A nanobody against a DUF2188 domain-containing protein: a case study in molecular recognition

The target is a DUF2188 domain-containing protein from the Pseudomonadaceae; the sequence shown may be one domain of it.

Target sequence: MQAYFVIWSGEHCQYWMEDSYGYTSNINHAGFFSTDEAQQILSSAGADKQLELIEYQPNSLRLKLRDIRRSHV

The binder is a nanobody, numbered sequentially along the chain shown.

Starting nanobody sequence: QVQLQESGGGLVAAGGSLRLSCAASGNTDSIFFTGWYRQAPGKERELVASIVRGVGPDYADSVKGRFTISRDNAKNTVYLAMASLKPEDTAVYYCAAEAFADESLPPPEIDIKMYWGQGTQVTVSS

Modelled complex:
Amino acid sequence: MQAYFVIWSGEHCQYWMEDSYGYTSNINHAGFFSTDEAQQILSSAGADKQLELIEYQPNSLRLKLRDIRRSHV
Amino acid sequence: QVQLQESGGGLVAAGGSLRLSCAASGNTDSIFFTGWYRQAPGKERELVASIVRGVGPDYADSVKGRFTISRDNAKNTVYLAMASLKPEDTAVYYCAAEAFADESLPPPEIDIKMYWGQGTQVTVSS
């Protein structure tokens, strides 16, 4: 089973939605991104975006979303 | 709060098919993951199929090509279509959902709740 990501924009103080639909402060509307999509975003994002990629791994024992931060100043 | 109700289990001959259902009620907008787990006697519970909101389904290798997970949004119901069943598929099958506890929290304050159904027995005879 693969991991997925939710993306937070520090620039906008909101979550990314899927499909270029924009931003939301409601996590129930946040997009989920595959590992491949997340890797592409990390390789191309500028530090001014202040992105935080929050990993979710499906697992029967998993109780919390892991915070995997990649930021540049 | 989220409640889950499974149905569709039973006894089936090897090579047969079954479709399990998992109906969700309550705060269903908060659900971002629904999965089918199974637990055979003497074994650990394992995830066999899952759907994450907005992303295509995923499967354990042991069931790929034989099981299909799908969702009917209008009914808030997730299905597991099981085909080409083997005796090794005999287990209690559990529906589970993961949901955000609060829709407004930013990182790192995100919290997730997990909800389980009571399970449904699938028995595959040779």

Every structure and every binding effect described here was computed, not measured in a laboratory.

The first step was the mutation Pro106 to Lys, in the binder's CDR3. Pro106 had packed against the target's Trp8. When introduced into this binder, Pro106 to Lys was predicted to improve binding to the target, and it became the incumbent. Lys106 still covered Trp8, while binder Leu105 gained contact with the target's Ile27 and binder Ile112 with its Leu63. A likely reason is that lysine's long carbon chain can cover an aromatic ring while its charged end stays in water.

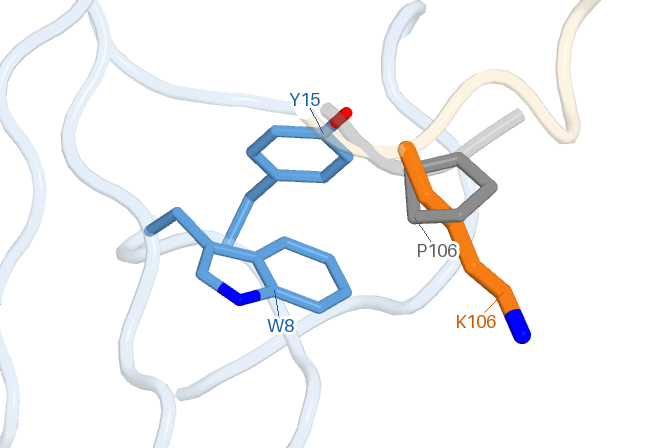
Pro106 to Lys beside the target's Trp8 and Tyr15, with the old side chain in gray, the new one in orange and the target's residues in blue. In every panel, a dashed line is a polar contact in that particular model; the text goes by what most predictions agree on, which may be fewer bonds.

The next step was Val55 to Lys, in CDR2. Val55 had lain against the target's Tyr4 and Phe32. Provided Val55 to Lys was present, the binder's hold on the target was predicted to tighten, so this mutation too was carried forward. Lys55 kept both aromatic contacts, added the target's Phe33, hydrogen-bonded to the backbone of Phe32 and formed a salt bridge with the target's Glu37. The new charge pairing probably helped, since lysine gave up none of valine's contacts to make it.

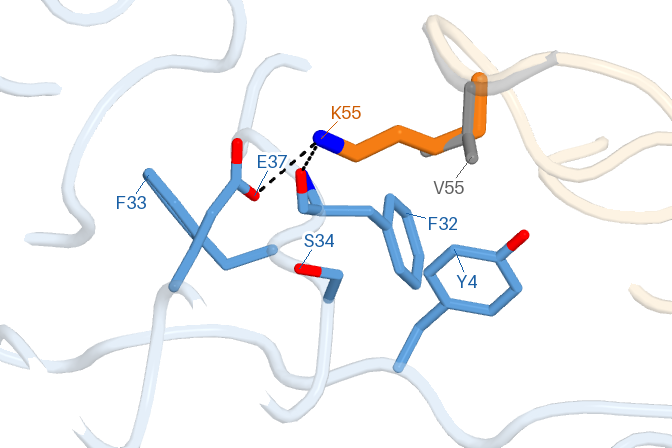
Val55 to Lys, with the target's Tyr4, Phe32, Phe33, Ser34 and Glu37.

Glu103 to Tyr followed, in CDR3. Glu103 had packed on and hydrogen-bonded to the target's Asn26, and its backbone had paired with that of the target's Ile27. Glu103 to Tyr left the binder's predicted hold on the target looser than the incumbent's, and was dropped. Tyr103 kept the backbone pairing and the packing on Asn26, but its hydrogen bond went to the target's Asn28 instead. The exchange of one hydrogen bond for another does not by itself explain the loss; the bulkier ring may simply have fitted less well.

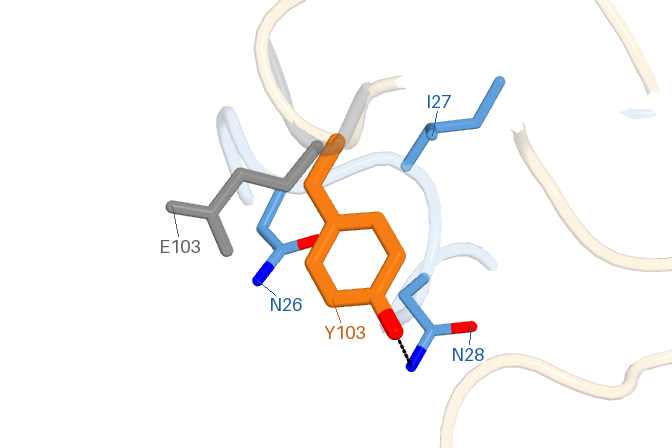
Glu103 to Tyr, with the target's Asn26, Ile27 and Asn28.

In CDR1, the next mutation was Phe32 to Tyr. The binder's Phe32 had packed on two aromatic residues of the target, its own Phe32 and Tyr56. Status of Phe32 to Tyr: predicted affinity greatly diminished versus the incumbent, which stayed in place. The modelling settled on no reliable arrangement for the variant, so its contacts cannot be read. The mutation adds only a hydroxyl group, which suggests that a polar group is unwelcome here.

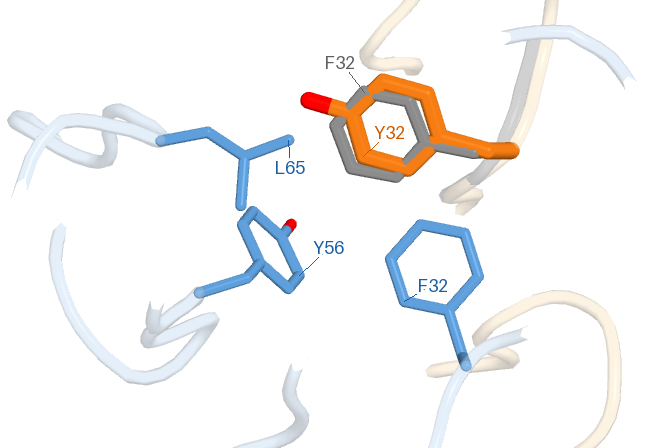
Phe32 to Tyr, laid onto the earlier design's pose, with the target's Phe32, Tyr56 and Leu65.

The step after that was Pro107 to Gln, in CDR3. Pro107 had packed on the target's Trp8, Tyr15 and Ile54. The predicted outcome of Pro107 to Gln was a large loss of binding to the target, and the incumbent stood. Gln107 still touched Trp8 and gained a hydrogen bond to Tyr15, but contact with Ile54 was gone, as were all of Glu103's contacts with Asn26 and Ile27. It seems that one new hydrogen bond could not repay the lost nonpolar packing and the disturbance nearby.

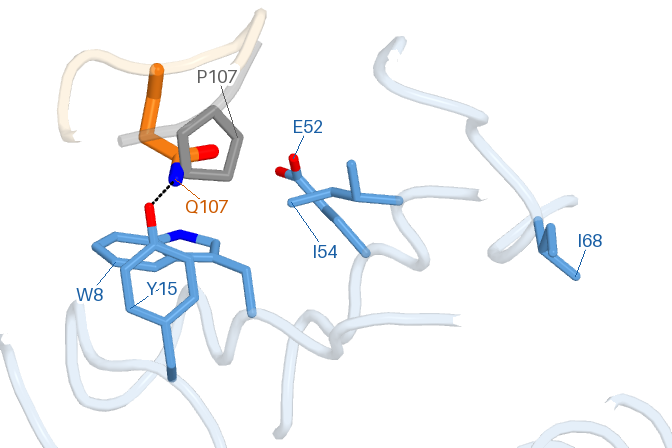
Pro107 to Gln, with the target's Trp8, Tyr15, Glu52, Ile54 and Ile68.

Asp111 to Lys, also in CDR3, reversed a charge at a residue with no steady contact with the target. As a result of Asp111 to Lys, predicted affinity toward the target was neither gained nor lost, and the incumbent was kept. Lys111 found no steady partner either. The small shifts elsewhere, such as binder Ile110 losing contact with Tyr15, came with no net effect. A side chain that does not reach the target has, plausibly, little to change.

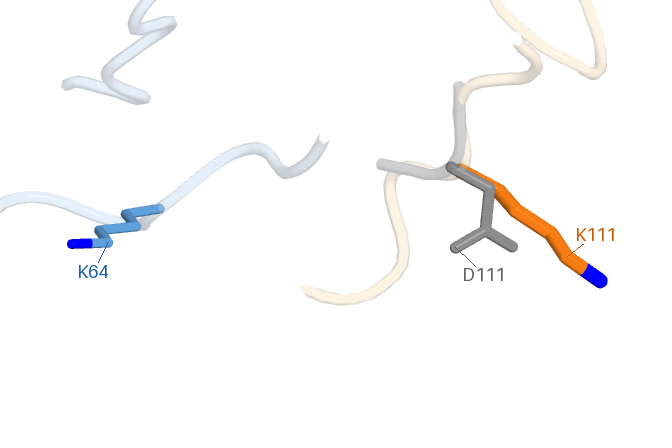
Asp111 to Lys, with the target's Lys64.

The next step was Phe100 to Asp, in CDR3. Phe100 had packed on the target's Ile27, Phe32 and Leu65. When introduced into this binder, Phe100 to Asp was predicted to impair binding to the target severely, and it was not kept. Asp100 made only slight contact with Ile27 and Asn28. Lys55 exchanged its salt bridge with Glu37 for one with the target's Glu18, and binder Arg53 lost its hydrogen bond to the backbone of Ile27. The probable cause is a small, charged group standing where a large nonpolar ring had met nonpolar neighbours.

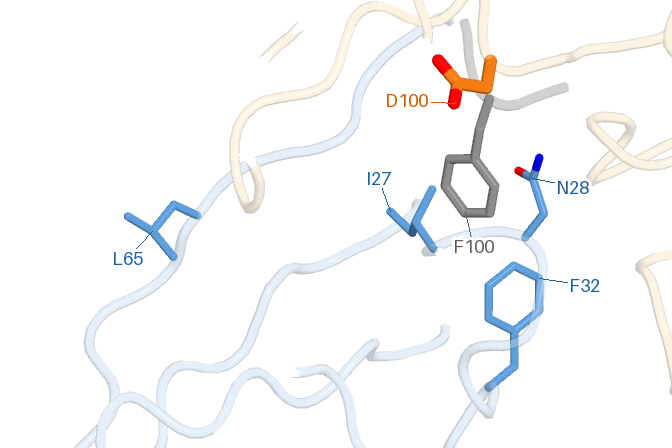
Phe100 to Asp, with the target's Ile27, Asn28, Phe32 and Leu65.

Tyr59 to Phe, in CDR2, removed a hydroxyl group from a residue that only grazed the target's Met1. Provided Tyr59 to Phe was present, the binder's hold on the target was predicted to hold steady, neither tighter nor looser, and the incumbent remained. Phe59 grazed Met1 in the same way. The hydroxyl had no recorded contact with the target, so its removal probably cost nothing.

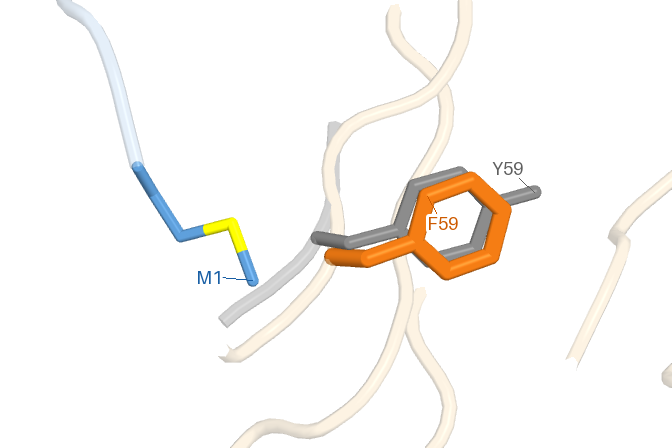
Tyr59 to Phe, with the target's Met1.

Position 100 came up again with Phe100 to Arg, starting from the same packing on the target's Ile27, Phe32 and Leu65. Phe100 to Arg left the binder's predicted hold on the target far looser than the incumbent's, and was set aside. Arg100 kept contact with Ile27 alone, and the whole binder shifted on the target. Lys55 lost its salt bridge with Glu37, although binder Asp29 gained a hydrogen bond to the target's His29. Arginine is long enough to reach, so its charge among nonpolar residues is the likelier fault.

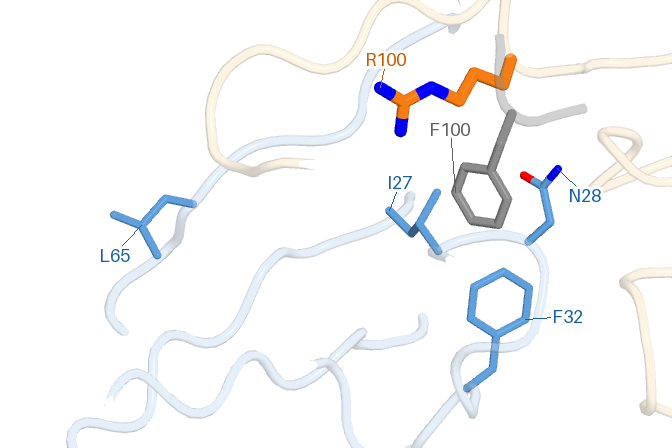
Phe100 to Arg, with the target's Ile27, Asn28, Phe32 and Leu65.

Leu105 to Ala came next, in CDR3. Leu105 had packed on the target's Ile27, and its backbone had hydrogen-bonded to Tyr15. Status of Leu105 to Ala: predicted affinity improved over the incumbent, and the mutation was carried forward. Ala105 kept the backbone hydrogen bond but lost the packing on Ile27. The contacts do not explain why less packing should be better; relief from crowding is only a possibility.

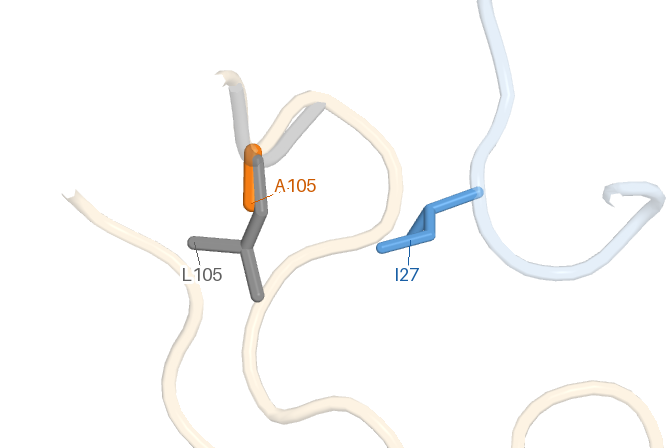
Leu105 to Ala, with the target's Ile27.

The following step returned to CDR1 with Phe32 to Ile. The binder's Phe32 was still packed on the target's Phe32 and Tyr56. The predicted outcome of Phe32 to Ile was a gain in binding to the target, and the variant became the incumbent. Ile32 touched the same two residues. Around it, binder Phe33 moved from Tyr56 to Met1, binder Val52 gained Pro58, and Lys55 gained a salt bridge with the target's Glu18, while Arg53 lost its hydrogen bond to the backbone of Ile27. A compact nonpolar side chain evidently suffices here, but which of these changes produced the gain is unclear.

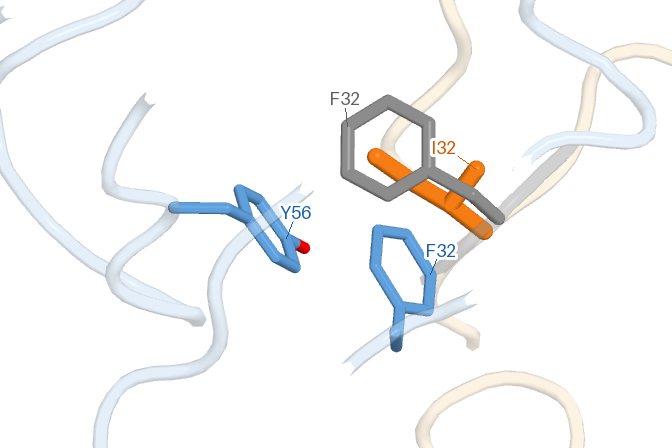
Phe32 to Ile, with the target's Phe32 and Tyr56.

Ile110 to Ser, in CDR3, altered a residue that had packed on the target's Tyr15, Ile27, Ile54 and Leu65 and paired backbone to backbone with Leu65. As a result of Ile110 to Ser, much of the predicted affinity toward the target was lost, and the incumbent stayed. No dependable arrangement emerged for the variant, so its contacts are unknown. Serine is small and polar, and probably cannot replace isoleucine's broad nonpolar contact.

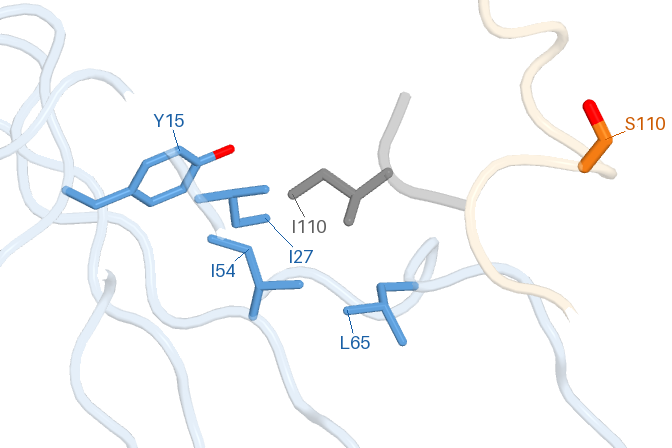
Ile110 to Ser, laid onto the earlier design's pose, with the target's Tyr15, Ile27, Ile54 and Leu65.

Asp102 to Val, also in CDR3, replaced a charged residue that lightly brushed the target's Ile27. When introduced into this binder, Asp102 to Val was predicted to impair binding to the target, and it was not adopted. Val102 brushed Ile27 just as lightly. The differences lay elsewhere: Glu103 lost its hydrogen bond to Asn26 and Ile110 its backbone pairing with Leu65, while binder Glu98 gained hydrogen bonds to the backbone of the target's Ser60 and Leu61. The harm may therefore have been indirect.

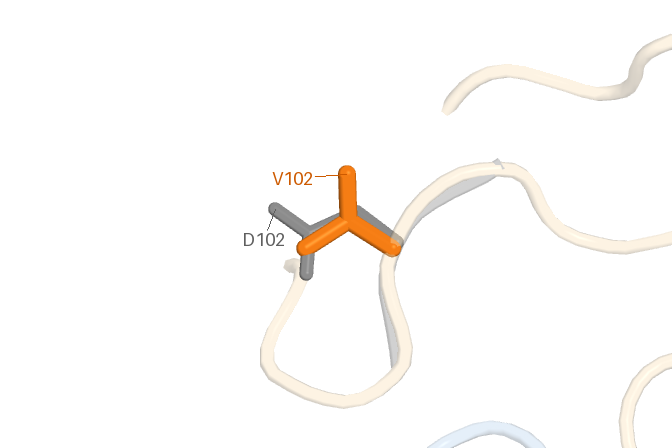
Asp102 to Val, with no target residue close enough to be drawn.

Ile110 to Glu put a charge where Ile110 had its nonpolar contacts with Tyr15, Ile27, Ile54 and Leu65. Provided Ile110 to Glu was present, the binder's hold on the target was predicted to loosen greatly, and the incumbent was retained. Glu110 kept Ile27 and touched the target's Leu63, but lost the other three residues and the backbone pairing with Leu65. A negative charge is presumably ill suited to such nonpolar surroundings.

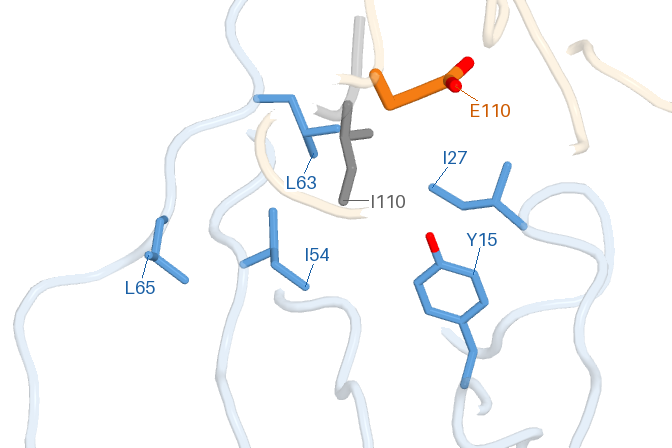
Ile110 to Glu, with the target's Tyr15, Ile27, Ile54, Leu63 and Leu65.

The next mutation was Phe33 to Ile, in CDR1. Phe33 had packed on the target's Met1, Pro58 and Asn59. Phe33 to Ile left the binder's predicted hold on the target looser than the incumbent's, and was discarded. Ile33 made only faint contact with those residues and Tyr56, and binder Tyr37 lost its packing on Asn59. The smaller side chain probably covers too little of this surface.

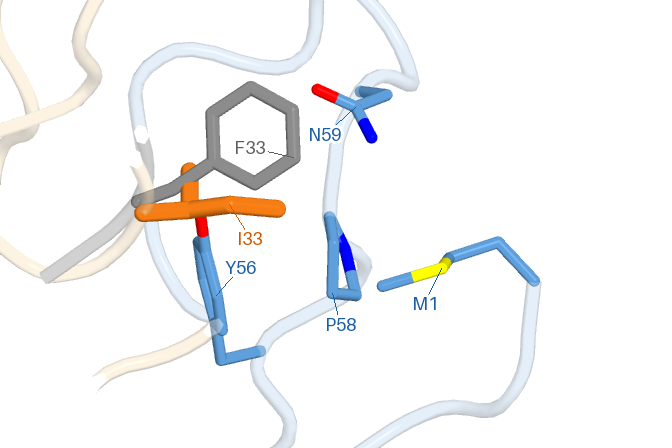
Phe33 to Ile, with the target's Met1, Tyr56, Pro58 and Asn59.

Phe100 to Pro then tested a nonpolar replacement for the ring resting on Ile27, Phe32 and Leu65. Status of Phe100 to Pro: predicted affinity greatly diminished versus the incumbent, which was unchanged. Pro100 held on to Ile27 only, the binder shifted on the target, and Ile110 lost its backbone pairing with Leu65. Being nonpolar was apparently not enough; proline is too small to fill phenylalanine's place.

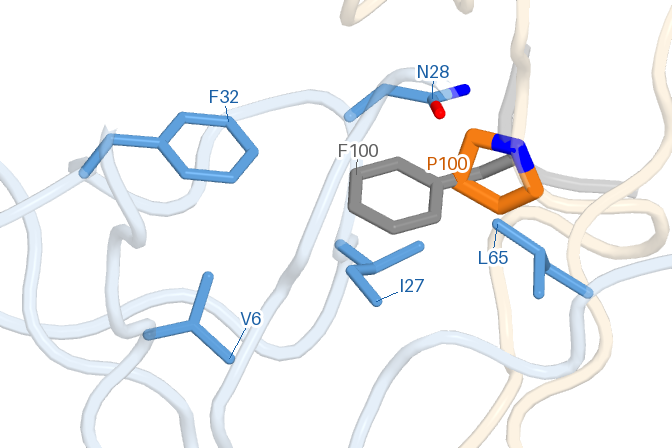
Phe100 to Pro, with the target's Val6, Ile27, Asn28, Phe32 and Leu65.

Ala105 to Trp placed a large ring at the CDR3 position whose backbone hydrogen-bonded to Tyr15. The predicted outcome of Ala105 to Trp was a large loss of binding to the target, and the incumbent was kept. The backbone hydrogen bond survived, but the new ring gained no packing of its own, and Glu103 lost all its contacts with Asn26 and Ile27. The bulk of tryptophan probably disturbed the neighbouring loop.

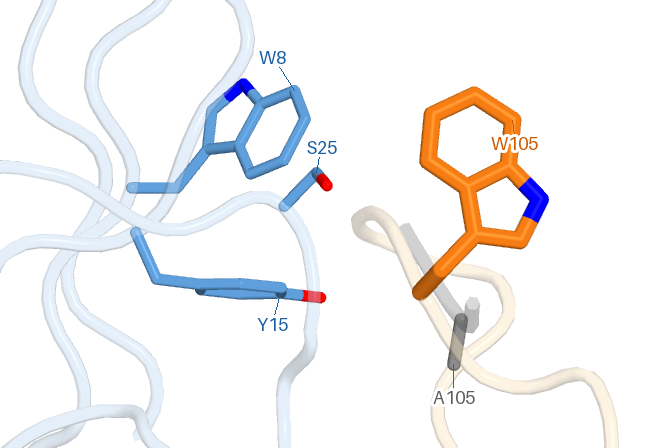
Ala105 to Trp, with the target's Trp8, Tyr15 and Ser25.

The best design overall was thus the one reached with Phe32 to Ile, which also carries Pro106 to Lys, Val55 to Lys and Leu105 to Ala. It was predicted to bind far better than the starting nanobody.

Final nanobody sequence: QVQLQESGGGLVAAGGSLRLSCAASGNTDSIIFTGWYRQAPGKERELVASIVRGKGPDYADSVKGRFTISRDNAKNTVYLAMASLKPEDTAVYYCAAEAFADESAKPPEIDIKMYWGQGTQVTVSS

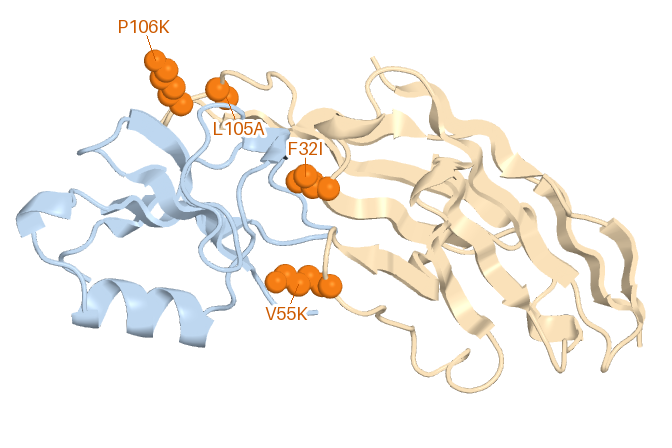
The whole final complex, with the target in pale blue, the binder in pale orange and the side chains that differ from the start as orange spheres.

What this target wants from a binder, so far as the predictions show, is first a nonpolar core from CDR3. They favor a large aromatic side chain at position 100, against Ile27, Phe32 and Leu65, since aspartate, arginine and proline all failed there. They favor isoleucine at 110, where serine and glutamate failed, and proline at 107, against Trp8, Tyr15 and Ile54. In CDR1, position 33 wants phenylalanine's breadth over isoleucine's, whereas position 32 prefers isoleucine to phenylalanine and tolerates tyrosine poorly.

Around this core, lysine is favored at 55, where it can join aromatic contact to a salt bridge with a target glutamate, and at 106, over Trp8. Glutamate at 103 was better than tyrosine, and aspartate at 102 better than valine, though the reasons are less certain. Position 105 favors a small side chain: alanine surpassed leucine, and tryptophan was much worse than alanine. Positions 59 and 111 seem free to vary, at least for the single change tried at each. The things to avoid are charge or lost bulk in the nonpolar core, and excess bulk at 105. Each mutation was judged in the incumbent of its moment, so these preferences may shift in another binder.